# Fitting a minibinder to a phosphopantetheine-binding protein

The target was a phosphopantetheine-binding protein from Actinomycetes, possibly a single domain of a larger protein. The site was a mostly helical surface with a hydrophobic centre, a polar serine at one end and charged residues around the rim.

Target sequence: MHEEVRAVLRTVPKLAGVVDTLPVDADLWAAGMDSLTSVHVMVRLEDHFDLQFSEDALTRDTFGSIQAIAAAVSAVVASREGVTR

The starting design was a 94-residue minibinder: NNNAPEGPINEEKKYEVAELMKELFKLVMAGKITKEQVDERAREIRKKIREGNISSELFRMFLALIVALWKGEITKERFASDFKKIHEALLALQ

Structure prediction before any mutation:
Amino acid sequence: MHEEVRAVLRTVPKLAGVVDTLPVDADLWAAGMDSLTSVHVMVRLEDHFDLQFSEDALTRDTFGSIQAIAAAVSAVVASREGVTR
Amino acid sequence: NNNAPEGPINEEKKYEVAELMKELFKLVMAGKITKEQVDERAREIRKKIREGNISSELFRMFLALIVALWKGEITKERFASDFKKIHEALLALQ
């Protein structure tokens, strides 16, 4: 999951220059994230993973790191596919 | 002669979308619109985006900024600055 997220972040010009060297827990806001970039990332994640984020996911913390984004994506995927077998 | 293939952006539809987004922006800034009314306008704008062969990316970014504003995650000043960038990017699409 983390490397798929990193690949998406690589497509966003503001972050493309740094994401390949960032640890998964590194602070993305310190690395160049801002409000417009975060919604750009969100839309690119939605298209890549074929999902839609809820309004509750639109927080600074959600886009705080690759790890935080991966957790948010995984939560949406789990709820869409169900959690029982 | 035939059904035109889906291809370049329809410029008239692009300008219609840009105008509708600016109208929505003004209503949001004024506090004169409910979430339900935003959703209704979004459906109209999405229809024109499809008719114009326009990427929905910029519009979806705009909707997310409206939500962020309503949640207090960004200021009105930040929202306006970000909208200006989206609006300019939309008009520059080819």

Its third helix lay across the target's Leu36, Val39, Met42 and Val43, while its fourth met Ser35 and Leu36. Each variant added one mutation to the best design so far, the running best, and was compared with it. All structures and binding effects here were computed, not measured.

## The ends of helix 3

The first variant changed the binder's Glu57 to Thr. The glutamate hydrogen-bonded to the target's His40, rested on Val43 and formed a salt bridge with Arg44, although it also sat near the like-charged Asp47. In the model, the mutation appeared to leave the binder far worse at binding, with no reliable docked structure. Threonine is short and neutral, so losing the reach to His40 and Arg44 probably outweighed any relief from repulsion.

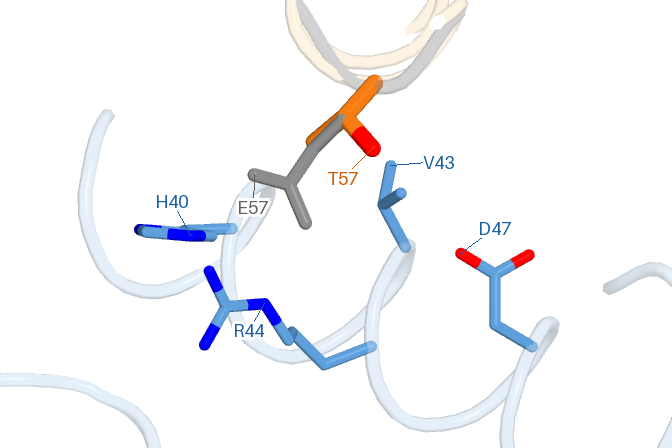
Glu57 to Thr, overlaid on the earlier pose near His40, Val43, Arg44 and Asp47, with the old side chain gray, the new one orange and target residues blue. These views use one predicted model apiece and draw its polar contacts as dashes; some don't hold up in repeat predictions, and the text doesn't count them.

At the helix's other end, binder Lys71, which hydrogen-bonded to the backbone of the target's Glu55 and Leu58, became Glu. This was predicted to be highly detrimental to binding, and the complex could not be modelled with confidence. Glutamate cannot donate hydrogen bonds to backbone carbonyls, and it brought negative charge to an already acidic patch.

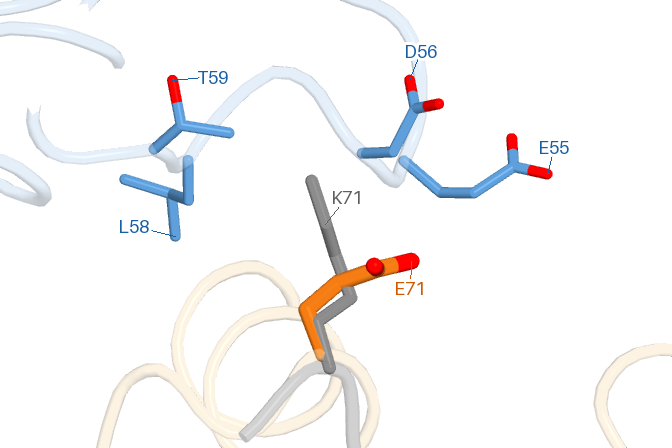
Lys71 to Glu beside the target's Glu55, Asp56, Leu58 and Thr59.

## The periphery and the polar contacts

In helix 1, binder Lys22 to Leu replaced a residue with no persistent target contact. The variant's predicted affinity was higher than that of the running best, so Leu22 was carried forward. The leucine made no lasting contact either. It may have improved the binder's own packing, but the interface offered no explanation.

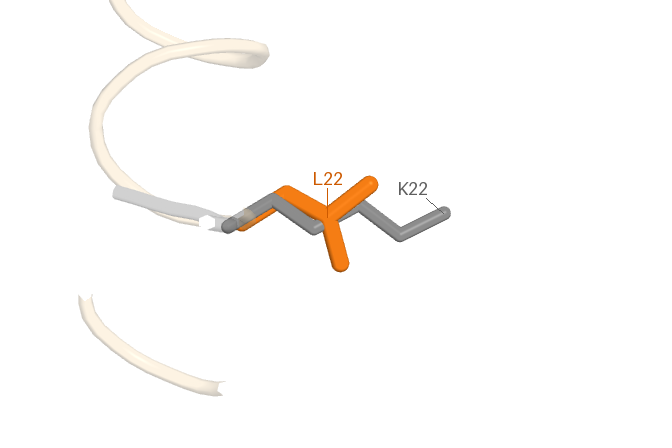
Lys22 to Leu, with no target residue close enough to draw.

On helix 4, binder Asp82 hydrogen-bonded to the target's Ser35 and leaned against Leu36. Changing it to Gln appeared to leave the modelled binder much worse at binding, and its placement became uncertain. Glutamine can also form hydrogen bonds, which suggested that aspartate's shorter length or its charge mattered.

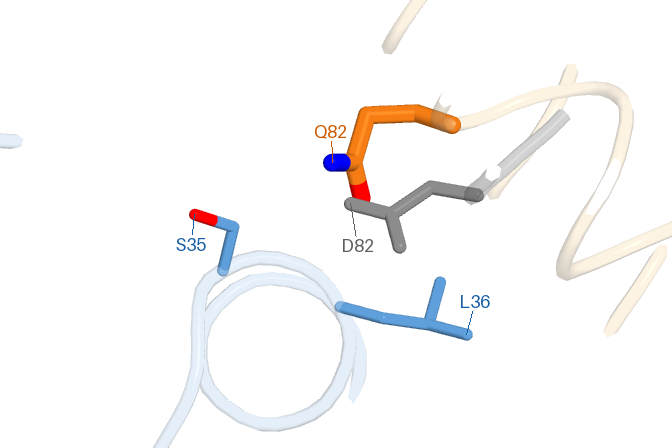
Asp82 to Gln next to the target's Ser35 and Leu36.

Binder Lys71 to Phe put an aromatic ring in place of the amine that bonded to the target's backbone at Glu55 and Leu58. It was predicted to harm binding severely, and no dependable pose emerged. The ring removed the charge and the hydrogen-bond donor together, probably leaving those carbonyls without a partner.

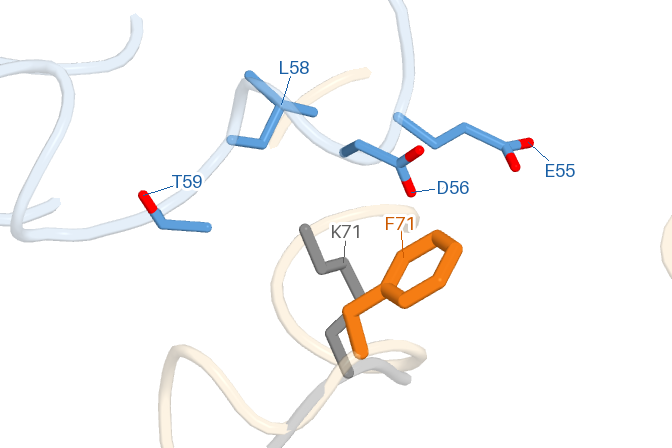
Lys71 to Phe near the target's Glu55, Asp56, Leu58 and Thr59.

The same ring was tried with binder Asp82 to Phe, at the contact with the target's Ser35 and Leu36. Computed affinity fell far below that of the running best, without a convincing docked arrangement. Phenylalanine might suit a neighbouring leucine, but it is bulky and has no polar group to offer a serine hydroxyl.

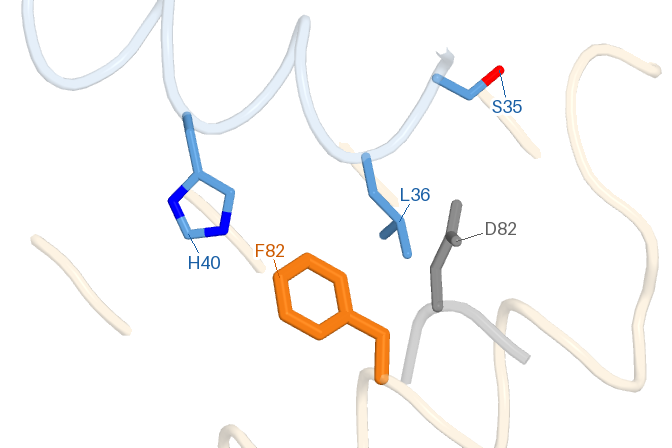
Asp82 to Phe with the target's Ser35, Leu36 and His40.

Binder Asn3 to Gln lengthened a side chain in the N-terminal loop that had no regular contact with the target. In the model, the binder came out about as good at binding as before, and Asn3 stayed. The glutamine also found no steady partner, as might be expected of a conservative swap outside the interface.

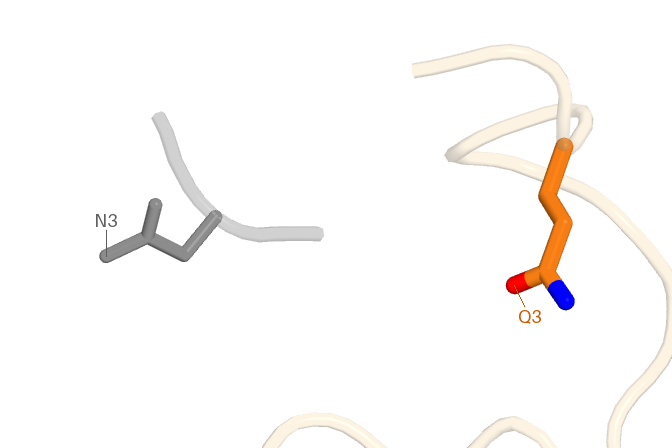
Asn3 to Gln, with the old binder overlaid on the new pose and no target residue near enough to show.

Binder Lys71 to Asn offered a shorter polar group to the target backbone that lysine had bonded at Glu55 and Leu58. The mutation was predicted to be very damaging to binding. Asparagine only grazed those residues, and a new contact between binder Glu73 and target Thr59 did not make up for it. Polarity alone was apparently insufficient without lysine's reach and charge.

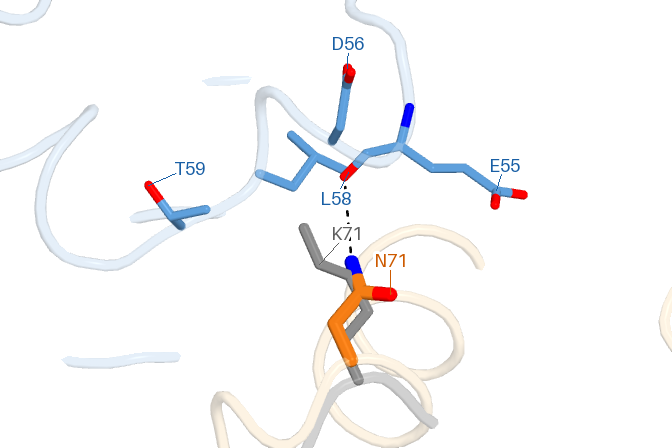
Lys71 to Asn facing the target's Glu55, Asp56, Leu58 and Thr59.

## Along helix 3

Binder Ala64, nestled against the target's Val39 and Met42, was changed to Ser. The variant's modelled affinity was much lower than the running best's, and its position on the target was unresolved. Serine adds only a hydroxyl, but burying that group among hydrophobic side chains probably meant shedding water with no hydrogen bond in return.

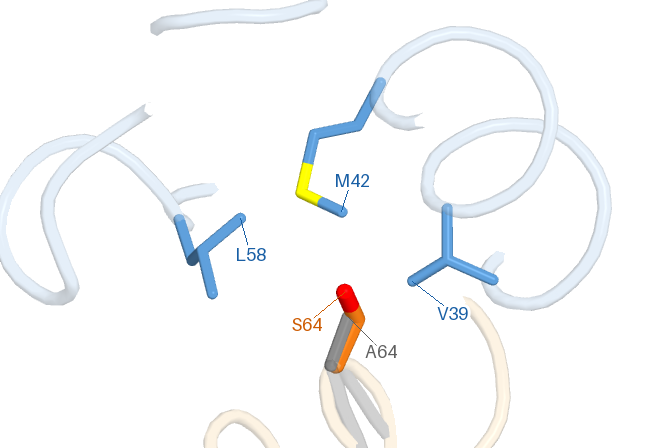
Ala64 to Ser, superimposed on the earlier pose by the target's Val39, Met42 and Leu58.

Binder Lys71 to Tyr presented a ring with a hydroxyl to the target backbone held at Glu55 and Leu58. In the model, this left the binder far poorer at binding. Tyrosine lay against Glu55 but made neither backbone hydrogen bond. Together with Glu, Phe and Asn, it pointed to a need for a long, flexible, positively charged donor.

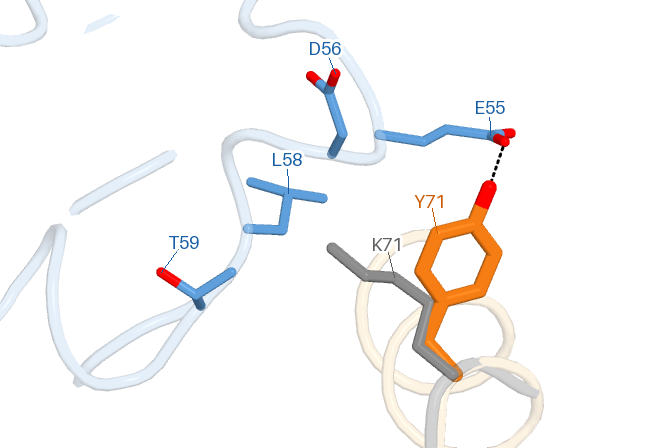
Lys71 to Tyr alongside the target's Glu55, Asp56, Leu58 and Thr59.

Binder Arg60 lay over the target's Val43 and formed salt bridges with Glu46 and Asp47. Arg60 to Lys was predicted to be strongly unfavorable for binding and gave no trustworthy complex. The charge was preserved, so shape probably mattered: arginine's broad guanidinium can span neighbouring carboxylates more readily than lysine's compact amine.

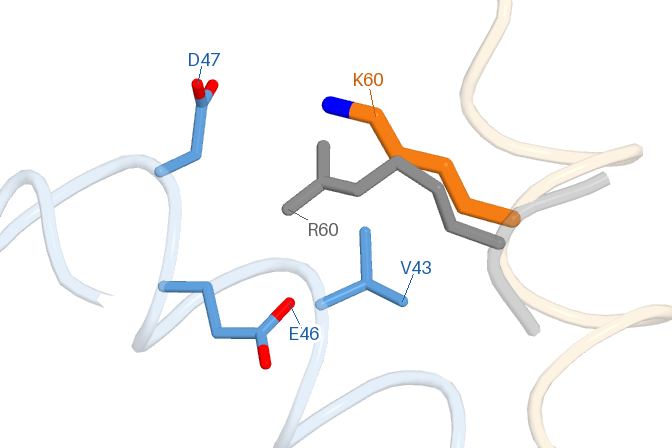
Arg60 to Lys near the target's Val43, Glu46 and Asp47.

Binder Met61, which spread across the target's Leu36, Val39, His40 and Val43, became Val. Predicted affinity dropped far beneath that of the running best, and docking was inconclusive. Valine is hydrophobic too, but was likely too short to cover this patch, and its branching near the backbone suits helices less well.

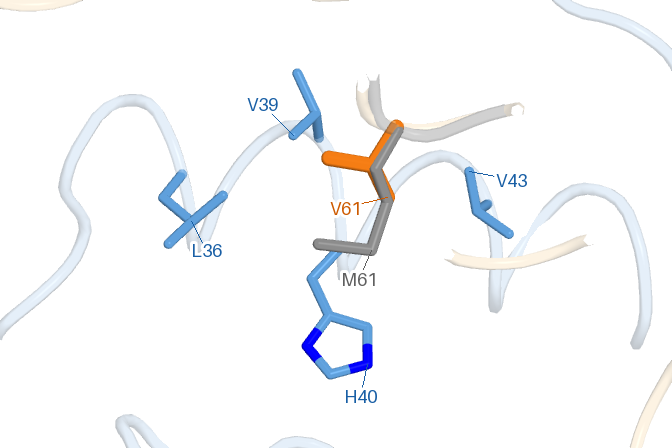
Met61 to Val, laid over the earlier pose with the target's Leu36, Val39, His40 and Val43.

## Around the target's Ser35, Leu36 and Val39

Binder Asp82 to Leu placed a hydrocarbon of similar shape where aspartate had met the target's Ser35 and Leu36. The modelled binder appeared much worse at binding and had no well-defined pose. Since the size changed little, the missing carboxylate and its bond to Ser35 were the likely cause.

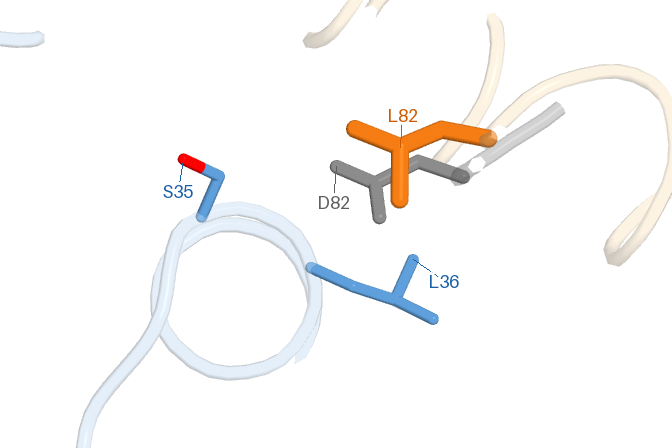
Asp82 to Leu beside the target's Ser35 and Leu36.

One turn earlier on helix 4, binder Arg78 rested against the target's Ser35. Arg78 to Tyr was predicted to impair binding greatly, leaving the docking in doubt. A stiff ring may have fitted less well than a flexible, charged chain, though the modest original contact did not fully explain such a loss.

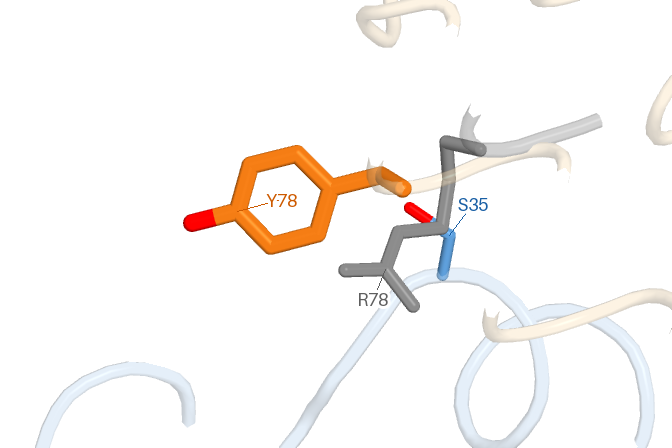
Arg78 to Tyr next to the target's Ser35.

Back on helix 3, binder Leu65, which pressed against the target's Val39, was changed to Ile. The variant's computed affinity was far lower than the running best's, and no credible complex was obtained. These side chains are isomers, so moving the branch closer to the backbone probably disturbed either a snug fit or the helix itself.

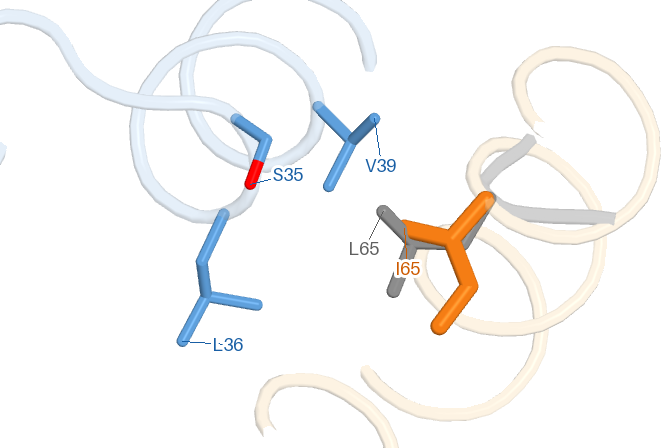
Leu65 to Ile, placed on the earlier pose near the target's Ser35, Leu36 and Val39.

Binder Asp82 to Tyr brought a large side chain with a polar tip to the spot bonded to the target's Ser35 and touching Leu36. In the model, the binder became far worse at binding. Tyrosine touched both residues but lost the hydrogen bond. Binder Met61 and Lys85 also came away from Leu36, and binder Arg78 from Ser35, suggesting that the ring wedged the surfaces apart. Like Gln, Phe and Leu, it lacked a compact carboxylate.

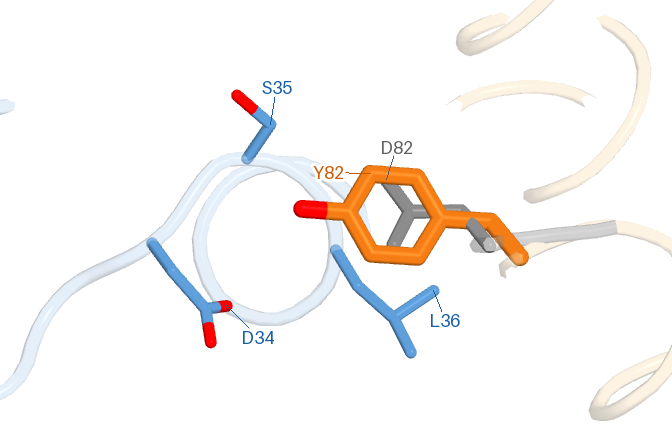
Asp82 to Tyr with the target's Asp34, Ser35 and Leu36.

Binder Arg78 to Trp set a still larger ring at the contact with the target's Ser35. This was predicted to be very harmful to binding, and the binder could not be placed reliably. As with tyrosine, rigid bulk or the loss of positive charge could have been responsible, and these variants could not separate the two.

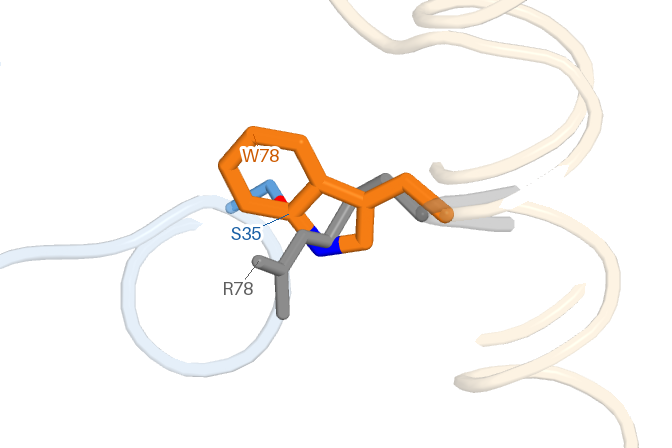
Arg78 to Trp beside the target's Ser35.

## Helix 2 and the middle of helix 3

Binder Asp39 to Lys reversed a charge on helix 2, where the aspartate had no sustained target contact. Predicted affinity was far higher than that of the running best, and Lys39 was kept along with Leu22. The lysine also made no steady contact, so direct interactions did not account for the gain. A more positive binder may have better complemented the acidic target at a distance.

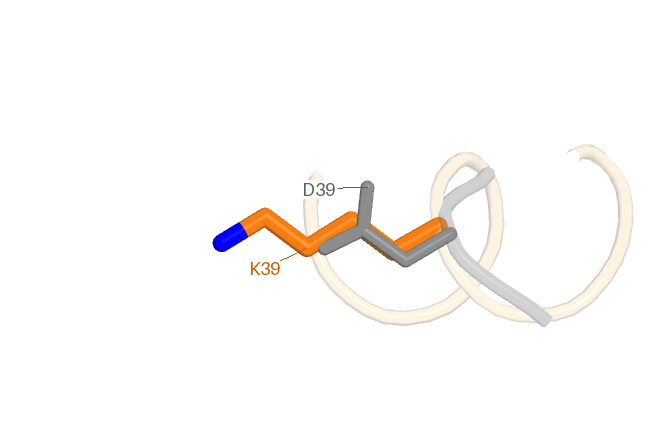
Asp39 to Lys, with no target residue within drawing range.

Binder Ala68 to Met extended a small helix 3 residue that had no consistent contact with the target. In the model, this left the binder better at binding, and Met68 was retained. Methionine just brushed the target's Ser38, Val39 and Leu58. Binder Lys71 gained a hydrogen bond to the backbone of target Asp56, while binder Ala64 lost touch with Met42. The flexible chain may have filled spare room and shifted the helix slightly.

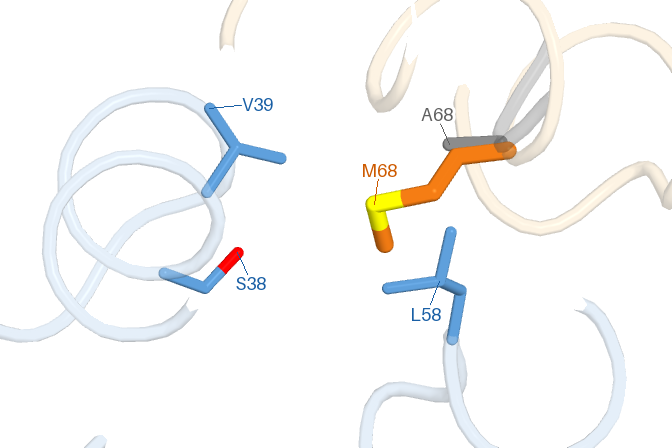
Ala68 to Met near the target's Ser38, Val39 and Leu58.

## The whole complex

The best design overall combined Lys22 to Leu, Asp39 to Lys and Ala68 to Met, and was predicted to bind far better than the start.

Final sequence: NNNAPEGPINEEKKYEVAELMLELFKLVMAGKITKEQVKERAREIRKKIREGNISSELFRMFLALIVMLWKGEITKERFASDFKKIHEALLALQ

Its interface was modelled with confidence. Beyond the original contact residues, binder Asn2 touched target Asp47, while binder Glu73 rested on target Thr59 and hydrogen-bonded to the backbone of the target's Arg60.

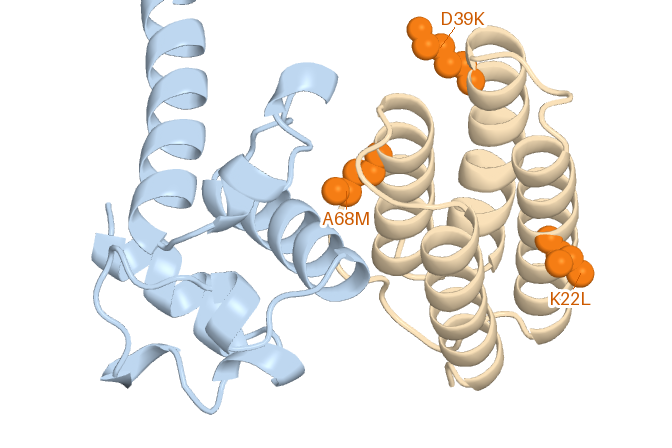
The final complex, with the target pale blue, the binder pale orange and the side chains that differ from the start as orange spheres.

## What this target wants from a binder

Over the target's hydrophobic centre, the predictions favored closely fitted nonpolar side chains: a long methionine at binder position 61, a small alanine at 64 and leucine at 65, with room for methionine at 68.

Around the rim, they favored specific polar partners. The binder's Glu57 suited the target's His40 and Arg44, its Arg60 paired with Glu46 and Asp47, and its Lys71 reached the backbone at Glu55, Asp56 and Leu58. At target Ser35, the preference was for a short aspartate at binder position 82, with arginine at 78. The binder's Lys35, paired with Glu55, and its Lys85 and Ile86, against Leu36, also contributed contacts but went untested.

The predictions argued against shortening the charged side chains, burying a hydroxyl at position 64, introducing β-branched residues at 57, 61 or 65, and placing aromatic rings at 71, 78 or 82. They favored preserving the established contacts and looking for gains beside or away from them, as with the binder's Met68, Leu22 and Lys39.